# Redesigning a minibinder for ribosomal protein bL25

The target is large ribosomal subunit protein bL25 from Candidatus Uhrbacteria bacterium.

Target sequence: MEPITLRAAPRTSLGRRAQRVRGEGNIPAVVYGREMSSTPVTVSGQEFSRAYRAAGESTLLDLAVEGASVVKVLIQEVARHPITGHPIHVDFHAVSMTEKIHTRIPLKFVGVAPAVKEVGGIIVKQFDHVEVDALASALVHEIEVDLTPLARIDDVIRFRDLRVPPGITLKHDPEEIVVSVTEVTEEEVAPTPAAAPASVEVVGAKGKEGTTGEATGAEPKVEEKGKKKEKSKP

Starting binder sequence: NSYFERALEARLEIVEEYEEEGEDFYPDPYGRYVPLSYEDREIFREFLRELREALRARDLEGYRRVNRRYYELFRRRR

Predicted complex (target, then binder):
């Protein structure tokens, strides 16, 4: 039950080059909250990756900012490099333990559904996390969904069926299905459109049907550029 | 929501710094540089442009959508 701790250093003015921060294996970040103004900090990329793997976005962690008191935070947003997947910027939301917050908690599916084991059905998970409102003190790392009640084909578990710890309110329709059991489809080979529909004209083919292959007369890059840059404002 | 707005300028400055760098390489979490191809640099540049546009429009949901969309594309390539 050790709290997850992440060390951070204050980042002087935003005039410090992001290149220099990144070249030291660090990630630029910002901490903000109800009782805290936006504070630029730097965290180790390696330490952040470990902390994020353990905490996700739903577990409080202790952010130890050099020269300041430890602050309880949630990882609010992670911007990642589109090619390497490494974080390029992190938002930390500093919370007080009495503050009500909106966050997403992952679902962990546990147990073995009798419908799968004994009847040969397959599990279809409609959600892998849930939106909640909760006090920061009531947050949990995950919500377990027990699959053992799924005894027959077409059995479902809905949001109202979830065992939610006290202090957490789900922000979903209670009738919505979280997980269901369906029959094994005899082979969707013949109607295997799965590859096709995902390639919407505009972007699904960005790199792949890409001209690098040749073309297809489809000029992928055409679609989009800039049409929208002048817009507007709200 | 107002928390995001208070950090908006810090994010925009970081995005603009990344846009200025134009680097052929990107360090991993250990500080080791990973080379990027010409095409990959173009993808990174477009990503940053989309982030900048959302931030200048004060569009929090747009910023989140850009991050999520590009991360989904990253995952599919693996």
């Amino acid at each position: 039950m050790e709290p997850i701790t992440l060390r951070a250093a204050p980042r002087t003015s935003l005039g410090r080059r992001a290149q220099r921060v990144r070249g030291e294996g660090n990630i630029p970040a910002v901490v903000y909250g109800r009782e805290m103004s936006s504070t630029p900090v730097t965290v180790s990329g390696q330490e952040f990756s470990r902390a994020y793997r353990a905490a996700g976005e739903s577990t409080l962690l202790d952010l130890a900012v050099e020269g300041a008191s430890v602050v309880k935070v949630l990882i609010q947003e992670v911007a990642r490099h589109p090619i390497t997947g490494h974080p390029i910027h992190v938002d930390f939301h500093a919370v007080s333990m009495t503050e009500k917050i909106h966050t997403r908690i992952p679902l962990k599916f546990v147990g073995v559904a009798p419908a799968v084991k004994e009847v040969g059905g397959i599990i279809v998970k409609q959600f892998d996390h849930v939106e909640v409102d909760a006090l920061a003190s009531a947050l949990v790392h995950e919500i377990e969904v027990d699959l053992t009640p799924l005894a027959r084909i077409d059995d479902v578990i809905r949001f109202r069926d979830l065992r939610v710890p006290p202090g957490i309110t789900l922000k979903h329709d209670p009738e919505e299905i979280v997980v269901s059991v369906t029959e094994v489809t005899e082979e969707e080979v013949a109607p295997t459109p799965a590859a096709a529909p995902a390639s919407v004209e505009v972007v699904g083919a960005k790199g792949k049907e890409g001209t690098t292959g040749e073309a297809t007369g489809a000029e992928p890059k055409v679609e989009e550029k800039g049409k929208k840059k002048e817009k507007s404002k709200p | 929501n107002s928390y995001f707005e208070r950090a908006l300028e810090a994010r925009l400055e970081i995005v603009e710094e990344y846009e200025e760098e134009g680097e052929d390489f990107y360090p991993d979490p250990y500080g080791r540089y990973v080379p990027l191809s010409y095409e990959d640099r173009e993808i990174f540049r477009e990503f940053l442009r989309e982030l900048r546009e959302a931030l200048r429009a004060r569009d929090l949901e747009g910023y989140r959508r850009v991050n999520r969309r590009y991360y989904e594309l990253f995952r599919r390539r693996r």

All structures and binding effects here are model predictions, and experiments might show something different.

## Design 1: Y26→N

Should Y26→N, in the binder's strand, be adopted?

Result: No, it is predicted to undermine binding. The tyrosine rests against target H81, T84, H86 and I88, whereas asparagine only grazes target R22, and the binder shifts. A small amide probably cannot cover the surface that the ring does. The starting binder remains the current lead.

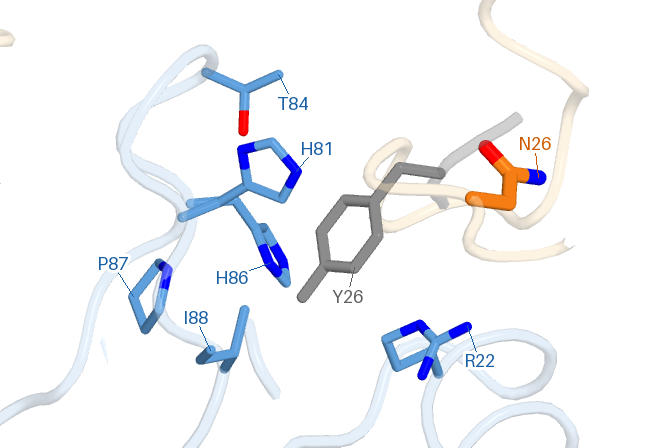
Y26→N near target R22, H81, T84, H86 and I88, with the old side chain gray, the new one orange and target residues blue. In every panel, a dashed line is a polar contact in that particular model; only those that persist from model to model count as bonds in the text.

## Design 2: I43→A

Does I43→A, in the binder's second helix, improve or worsen binding?

Result: It greatly worsens predicted binding. Isoleucine lies against P82 and I83 in a target loop, and with alanine no reliable complex emerges. That greasy patch seems to need more than a methyl group, so I43 stays.

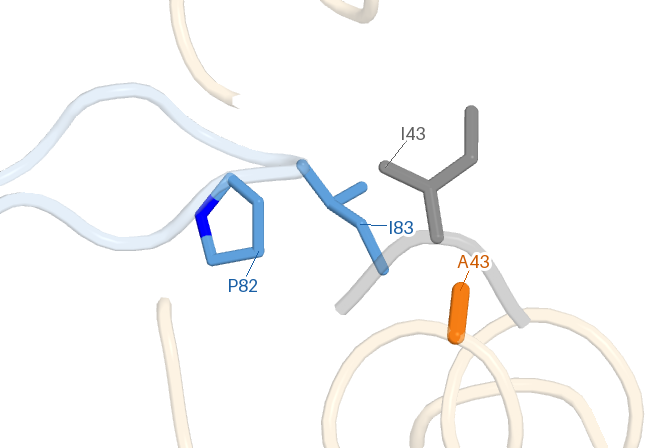
I43→A beside target P82 and I83.

## Design 3: Y3→F, E13→V and F47→I

Imagine the current lead with Y3→F and E13→V in the first helix and F47→I in the second. How would its affinity compare?

Result: Predicted affinity is far lower, and the binder finds no dependable placement. In the lead, Y3 touches target Y32, G33, R34 and H93 and hydrogen-bonds to the R34 backbone. Binder E13 only brushes target L14, while F47 sits against target P82 and I88. Losing the hydroxyl or the F47 ring could matter, but the swaps cannot be separated. None is kept.

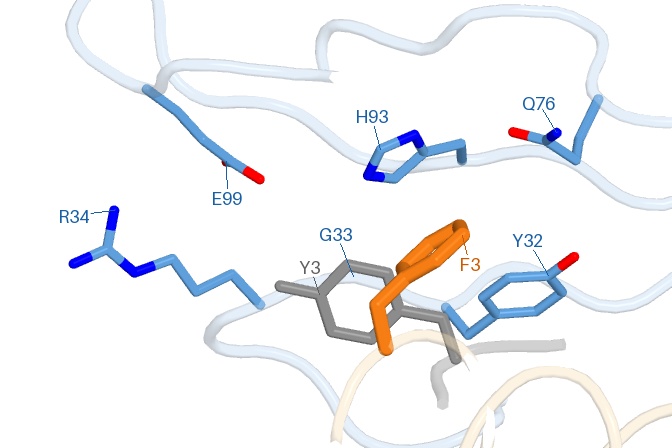
Y3→F with target Y32, G33, R34 and H93.

## Design 4: F44→N

Is complex formation favored or disfavored by F44→N, in the second helix?

Result: It is predicted to be disfavored. Phenylalanine contacts target H81 and P82, while asparagine keeps only P82. A polar amide may be costly to shield from water beside these rings. The lead is unchanged.

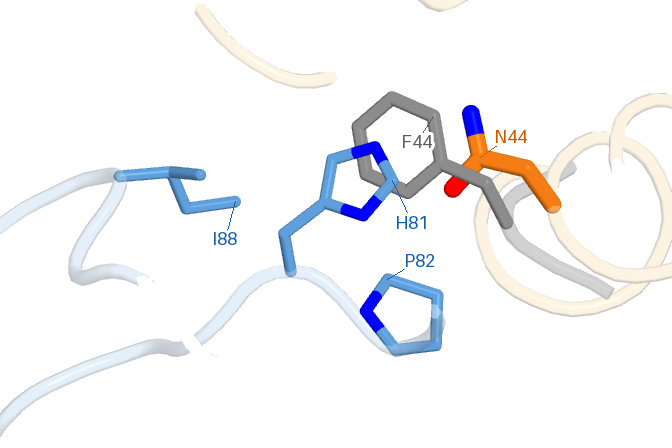
F44→N near target H81, P82 and I88.

## Design 5: Y63→F

Is the Y63→F variant, altered in the third helix, likely to gain or lose affinity?

Result: It is predicted to lose affinity and is set aside. Tyrosine only skims target E77 and A79, and phenylalanine makes no lasting contact. The binder shifts, gaining salt bridges to target R11 and R22 but losing the hydrogen bond from its Y18 to the target's I88 backbone. The hydroxyl may help position the binder, though its own faint contacts do not explain the loss.

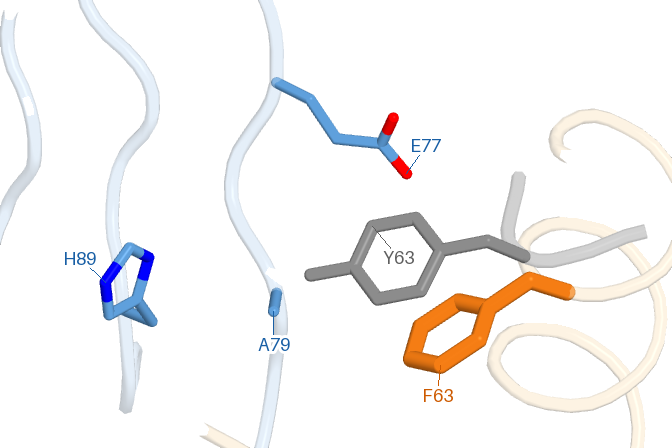
Y63→F near target E77, A79 and H89.

## Design 6: A10→H

Should A10→H, in the first helix, be carried forward?

Result: Yes, it is predicted to boost binding. Alanine has no consistent partner, whereas histidine reaches target V30 and P40. Covering that nonpolar surface may outweigh the contacts lost by binder D28 and P29. This design becomes the current lead.

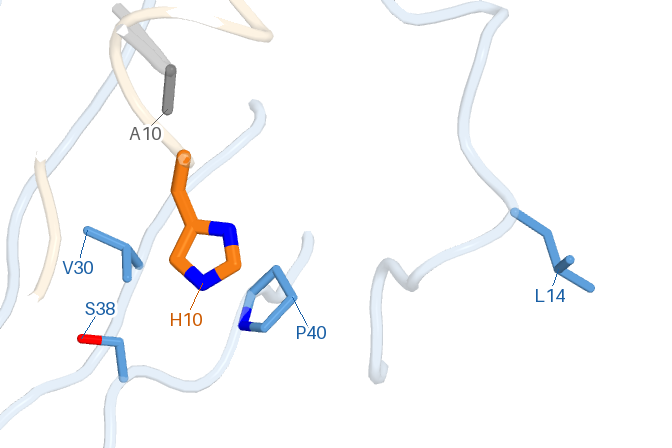
A10→H with target V30, S38 and P40.

## Design 7: F74→H

Does F74→H, in the third helix, help or hurt binding?

Result: Neither, as the prediction is about neutral. Phenylalanine lies over target I83, T84 and G85. Histidine keeps T84 and G85 and trades packing on I83 for a hydrogen bond to its backbone, apparently an even exchange. The lead retains F74.

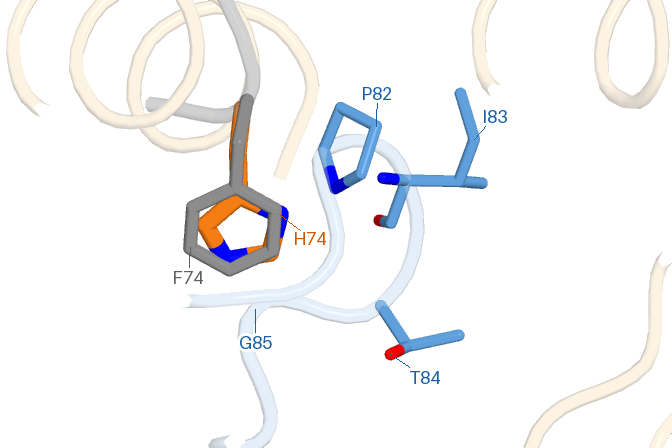
F74→H against target I83, T84 and G85.

## Design 8: I14→T

Suppose the only change to the lead is I14→T, in the first helix. How would affinity compare?

Result: Predicted affinity is higher, making this the current lead. Isoleucine touches target R11, P28 and H89, and threonine keeps P28 and H89. Elsewhere, binder E21 gains contact with target R17, while binder Y3 loses its hydrogen bond to the target's R34 backbone. A smaller, more polar side chain may suit a spot flanked by arginine and histidine, but the contacts give no clear reason.

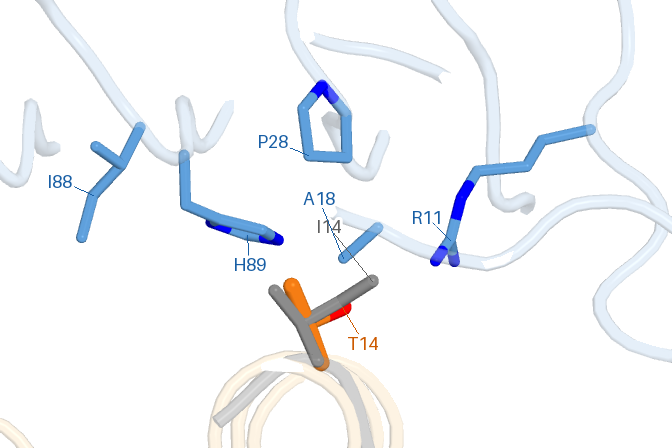
I14→T near target R11, P28 and H89.

## Design 9: R11→M, D40→E and L60→Y

Is complex formation favored by R11→M, D40→E and L60→Y together, in the binder's first, second and third helices respectively?

Result: It is predicted to be favored, and all three swaps enter the current lead. Binder R11 forms a salt bridge with target D91; methionine gives up the charge but packs against D91 and target V30. Position 40 touches target I83 with either acid. Binder L60 has no stable contact, whereas tyrosine reaches target Q76 and D91 and hydrogen-bonds to D91.

The binder also resettles, with new hydrogen bonds from its T14 to target R11 and from its N67 to target E77. Tyrosine may take over as the polar partner of D91 while methionine adds nonpolar contact, but no single swap can be credited.

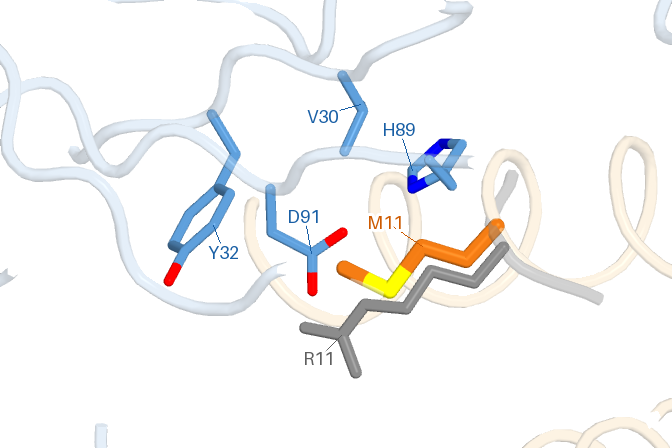
R11→M with target V30, Y32, H89 and D91.

## Design 10: A7→L, F25→V and F44→D

Would a variant with A7→L in the first helix, F25→V in the strand and F44→D in the second helix gain or lose affinity?

Result: It is predicted to lose affinity, so the lead stands. At position 7, leucine adds target V30 to alanine's contact with Y32. Position 25 has no regular partner either way. At 44, aspartate keeps target H81 but loses P82. The binder moves, and its F4, M11 and T14 each lose an interaction. Crowding by leucine or a poorly placed charge at 44 could be responsible.

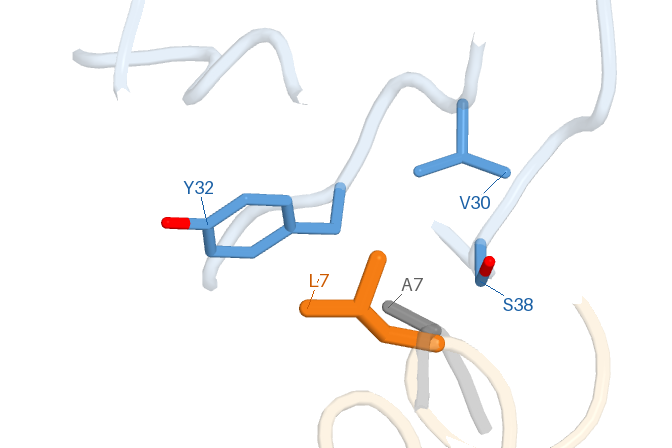
A7→L near target V30, Y32 and S38.

## Design 11: H10→A

Should H10→A, which restores the first helix's original alanine, be adopted?

Result: It is optional, since predicted binding hardly changes. By now histidine hydrogen-bonds to target S38 and packs against S38 and P40. Alanine only grazes target V30, but the binder shifts so that its backbone at Y3 and A7 bonds to S38, perhaps compensating. The value of histidine seems to depend on the surrounding sequence. The lead keeps H10.

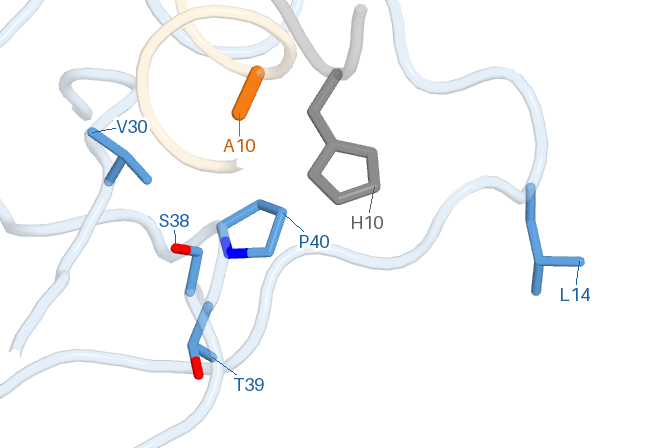
H10→A near target V30, S38 and P40.

## Design 12: N67→M

Does N67→M, in the third helix, strengthen or weaken binding?

Result: It sharply weakens predicted binding. Asparagine hydrogen-bonds to target E77 and touches A79. Methionine touches both but cannot donate that bond. The binder shifts, and its H10, M11 and T14 also lose interactions. A short polar side chain probably fits better here than a long greasy one, and N67 stays.

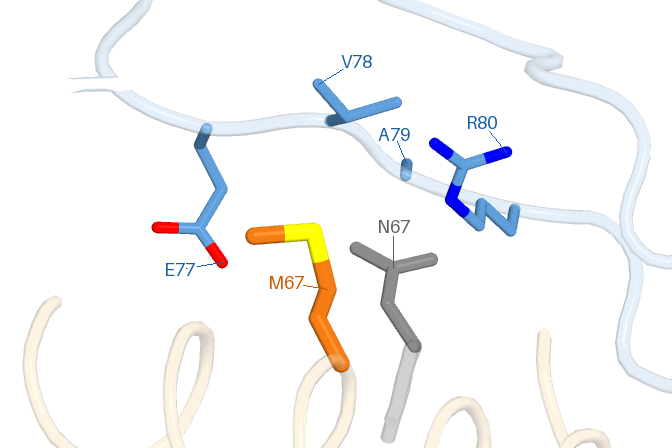
N67→M beside target E77 and A79.

## Design 13: Y18→W, F47→M and R64→Y

Picture the lead with Y18→W, F47→M and R64→Y, in its first, second and third helices. How would affinity compare?

Result: Predicted affinity is much lower, with no trustworthy complex, and the swaps are dropped. In the lead, Y18 contacts target A18, R22 and I88, hydrogen-bonding to R22 and the I88 backbone. Binder F47 rests on target R80, P82 and I88, and binder R64 forms a salt bridge with target E77. The variant removes a hydroxyl, a ring and a charge at once, and any of these losses might contribute.

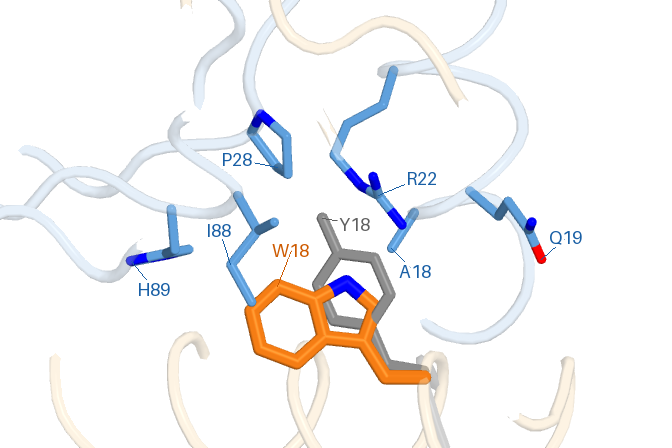
Y18→W, laid onto the earlier design's pose, near target A18, R22 and I88.

## Design 14: F44→A

Is complex formation favored or disfavored by F44→A, in the second helix?

Result: Neither, according to the prediction. Alanine only brushes target H81 and P82, where phenylalanine packs, and the binder shifts. The ring therefore seems dispensable here. The earlier loss with asparagine, and possibly that with aspartate, may reflect polarity more than size, although those designs had different backgrounds. The lead retains F44.

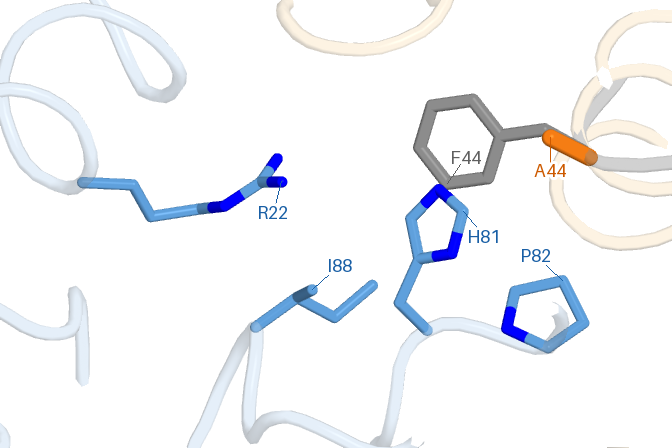
F44→A near target H81 and P82.

## Design 15: F4→L

Is F4→L, in the first helix, likely to raise or lower affinity?

Result: Predicted affinity roughly holds. Both side chains rest on target Y32, suggesting that an aliphatic group serves as well as a ring. As the binder shifts, target E77 exchanges its hydrogen bond with binder N67 for a salt bridge with binder R68. The lead keeps F4.

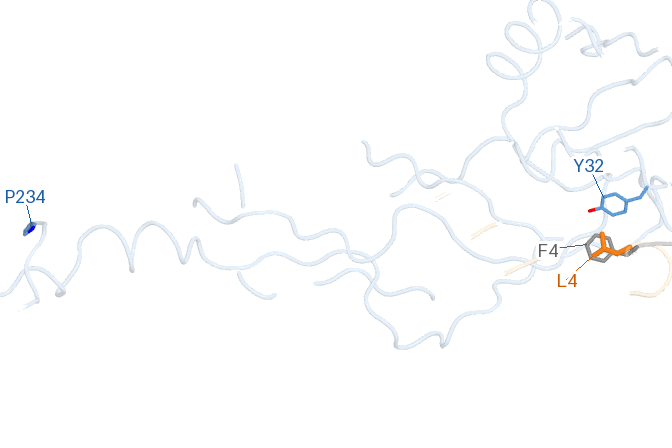
F4→L beside target Y32.

## Design 16: T14→F, F47→R and R64→F

Should T14→F, F47→R and R64→F, in the first, second and third helices, be adopted together?

Result: No, they are predicted to undermine binding severely, leaving no reliable complex. Binder T14 hydrogen-bonds to target R11 and touches P28 and H89, where phenylalanine may be too bulky. Arginine at 47 would replace a ring with a positive charge near target R80, and phenylalanine at 64 cannot form the salt bridge to target E77. Which matters most is unresolved, and the lead stands.

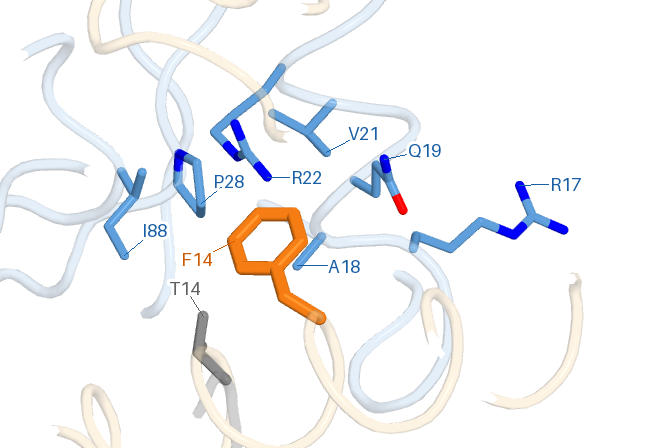
T14→F, laid onto the earlier design's pose, near target A18, R22, P28 and I88.

## What bL25 wants from a binder

The best design is Design 9, which carries A10→H, R11→M, I14→T, D40→E and L60→Y. It is predicted to bind far better than the starting binder, with a confidently modelled interface.

Final binder sequence: NSYFERALEHMLETVEEYEEEGEDFYPDPYGRYVPLSYEEREIFREFLRELREALRARDYEGYRRVNRRYYELFRRRR

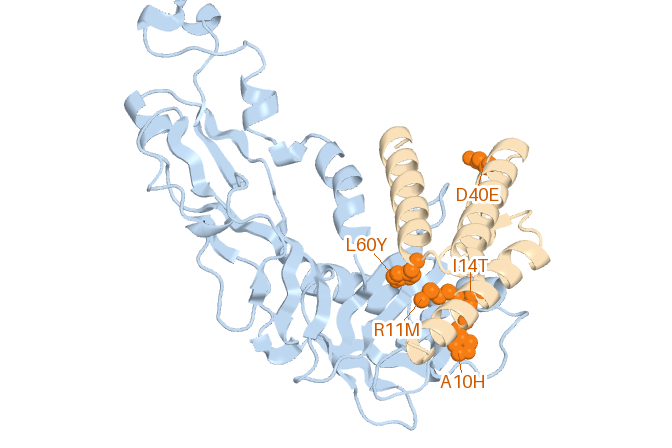
The final complex, with the target pale blue, the binder pale orange and side chains that differ from the start as orange spheres.

The predictions favor nonpolar cover for the target's H81–I88 region, including a sizeable hydrophobic residue at binder position 43 and a ring at 26. Binder F47 also looks worth keeping: every design replacing it fares far worse, though always alongside other swaps.

Around target E77 and D91, they favor polar partners. Binder N67 has the most direct support, and Y63 is preferred to phenylalanine. The evidence for binder R64 at E77, and for Y60 and M11 at D91, comes only from combined swaps.

Along the binder's first helix, they favor small, polar T14 near target R11 and P28. Binder Y3 beside target Y32 and Y18 beside target R22 and I88 are prominent contacts, though neither is tested alone. Histidine at 10 helps in one background and is optional in another.

Taken singly, leucine at binder position 4, alanine at 44 and histidine at 74 are tolerated. The predictions argue against shrinking 26 or 43, placing asparagine or perhaps aspartate at 44, and replacing the hydrogen-bond donor at 67 with a long nonpolar side chain.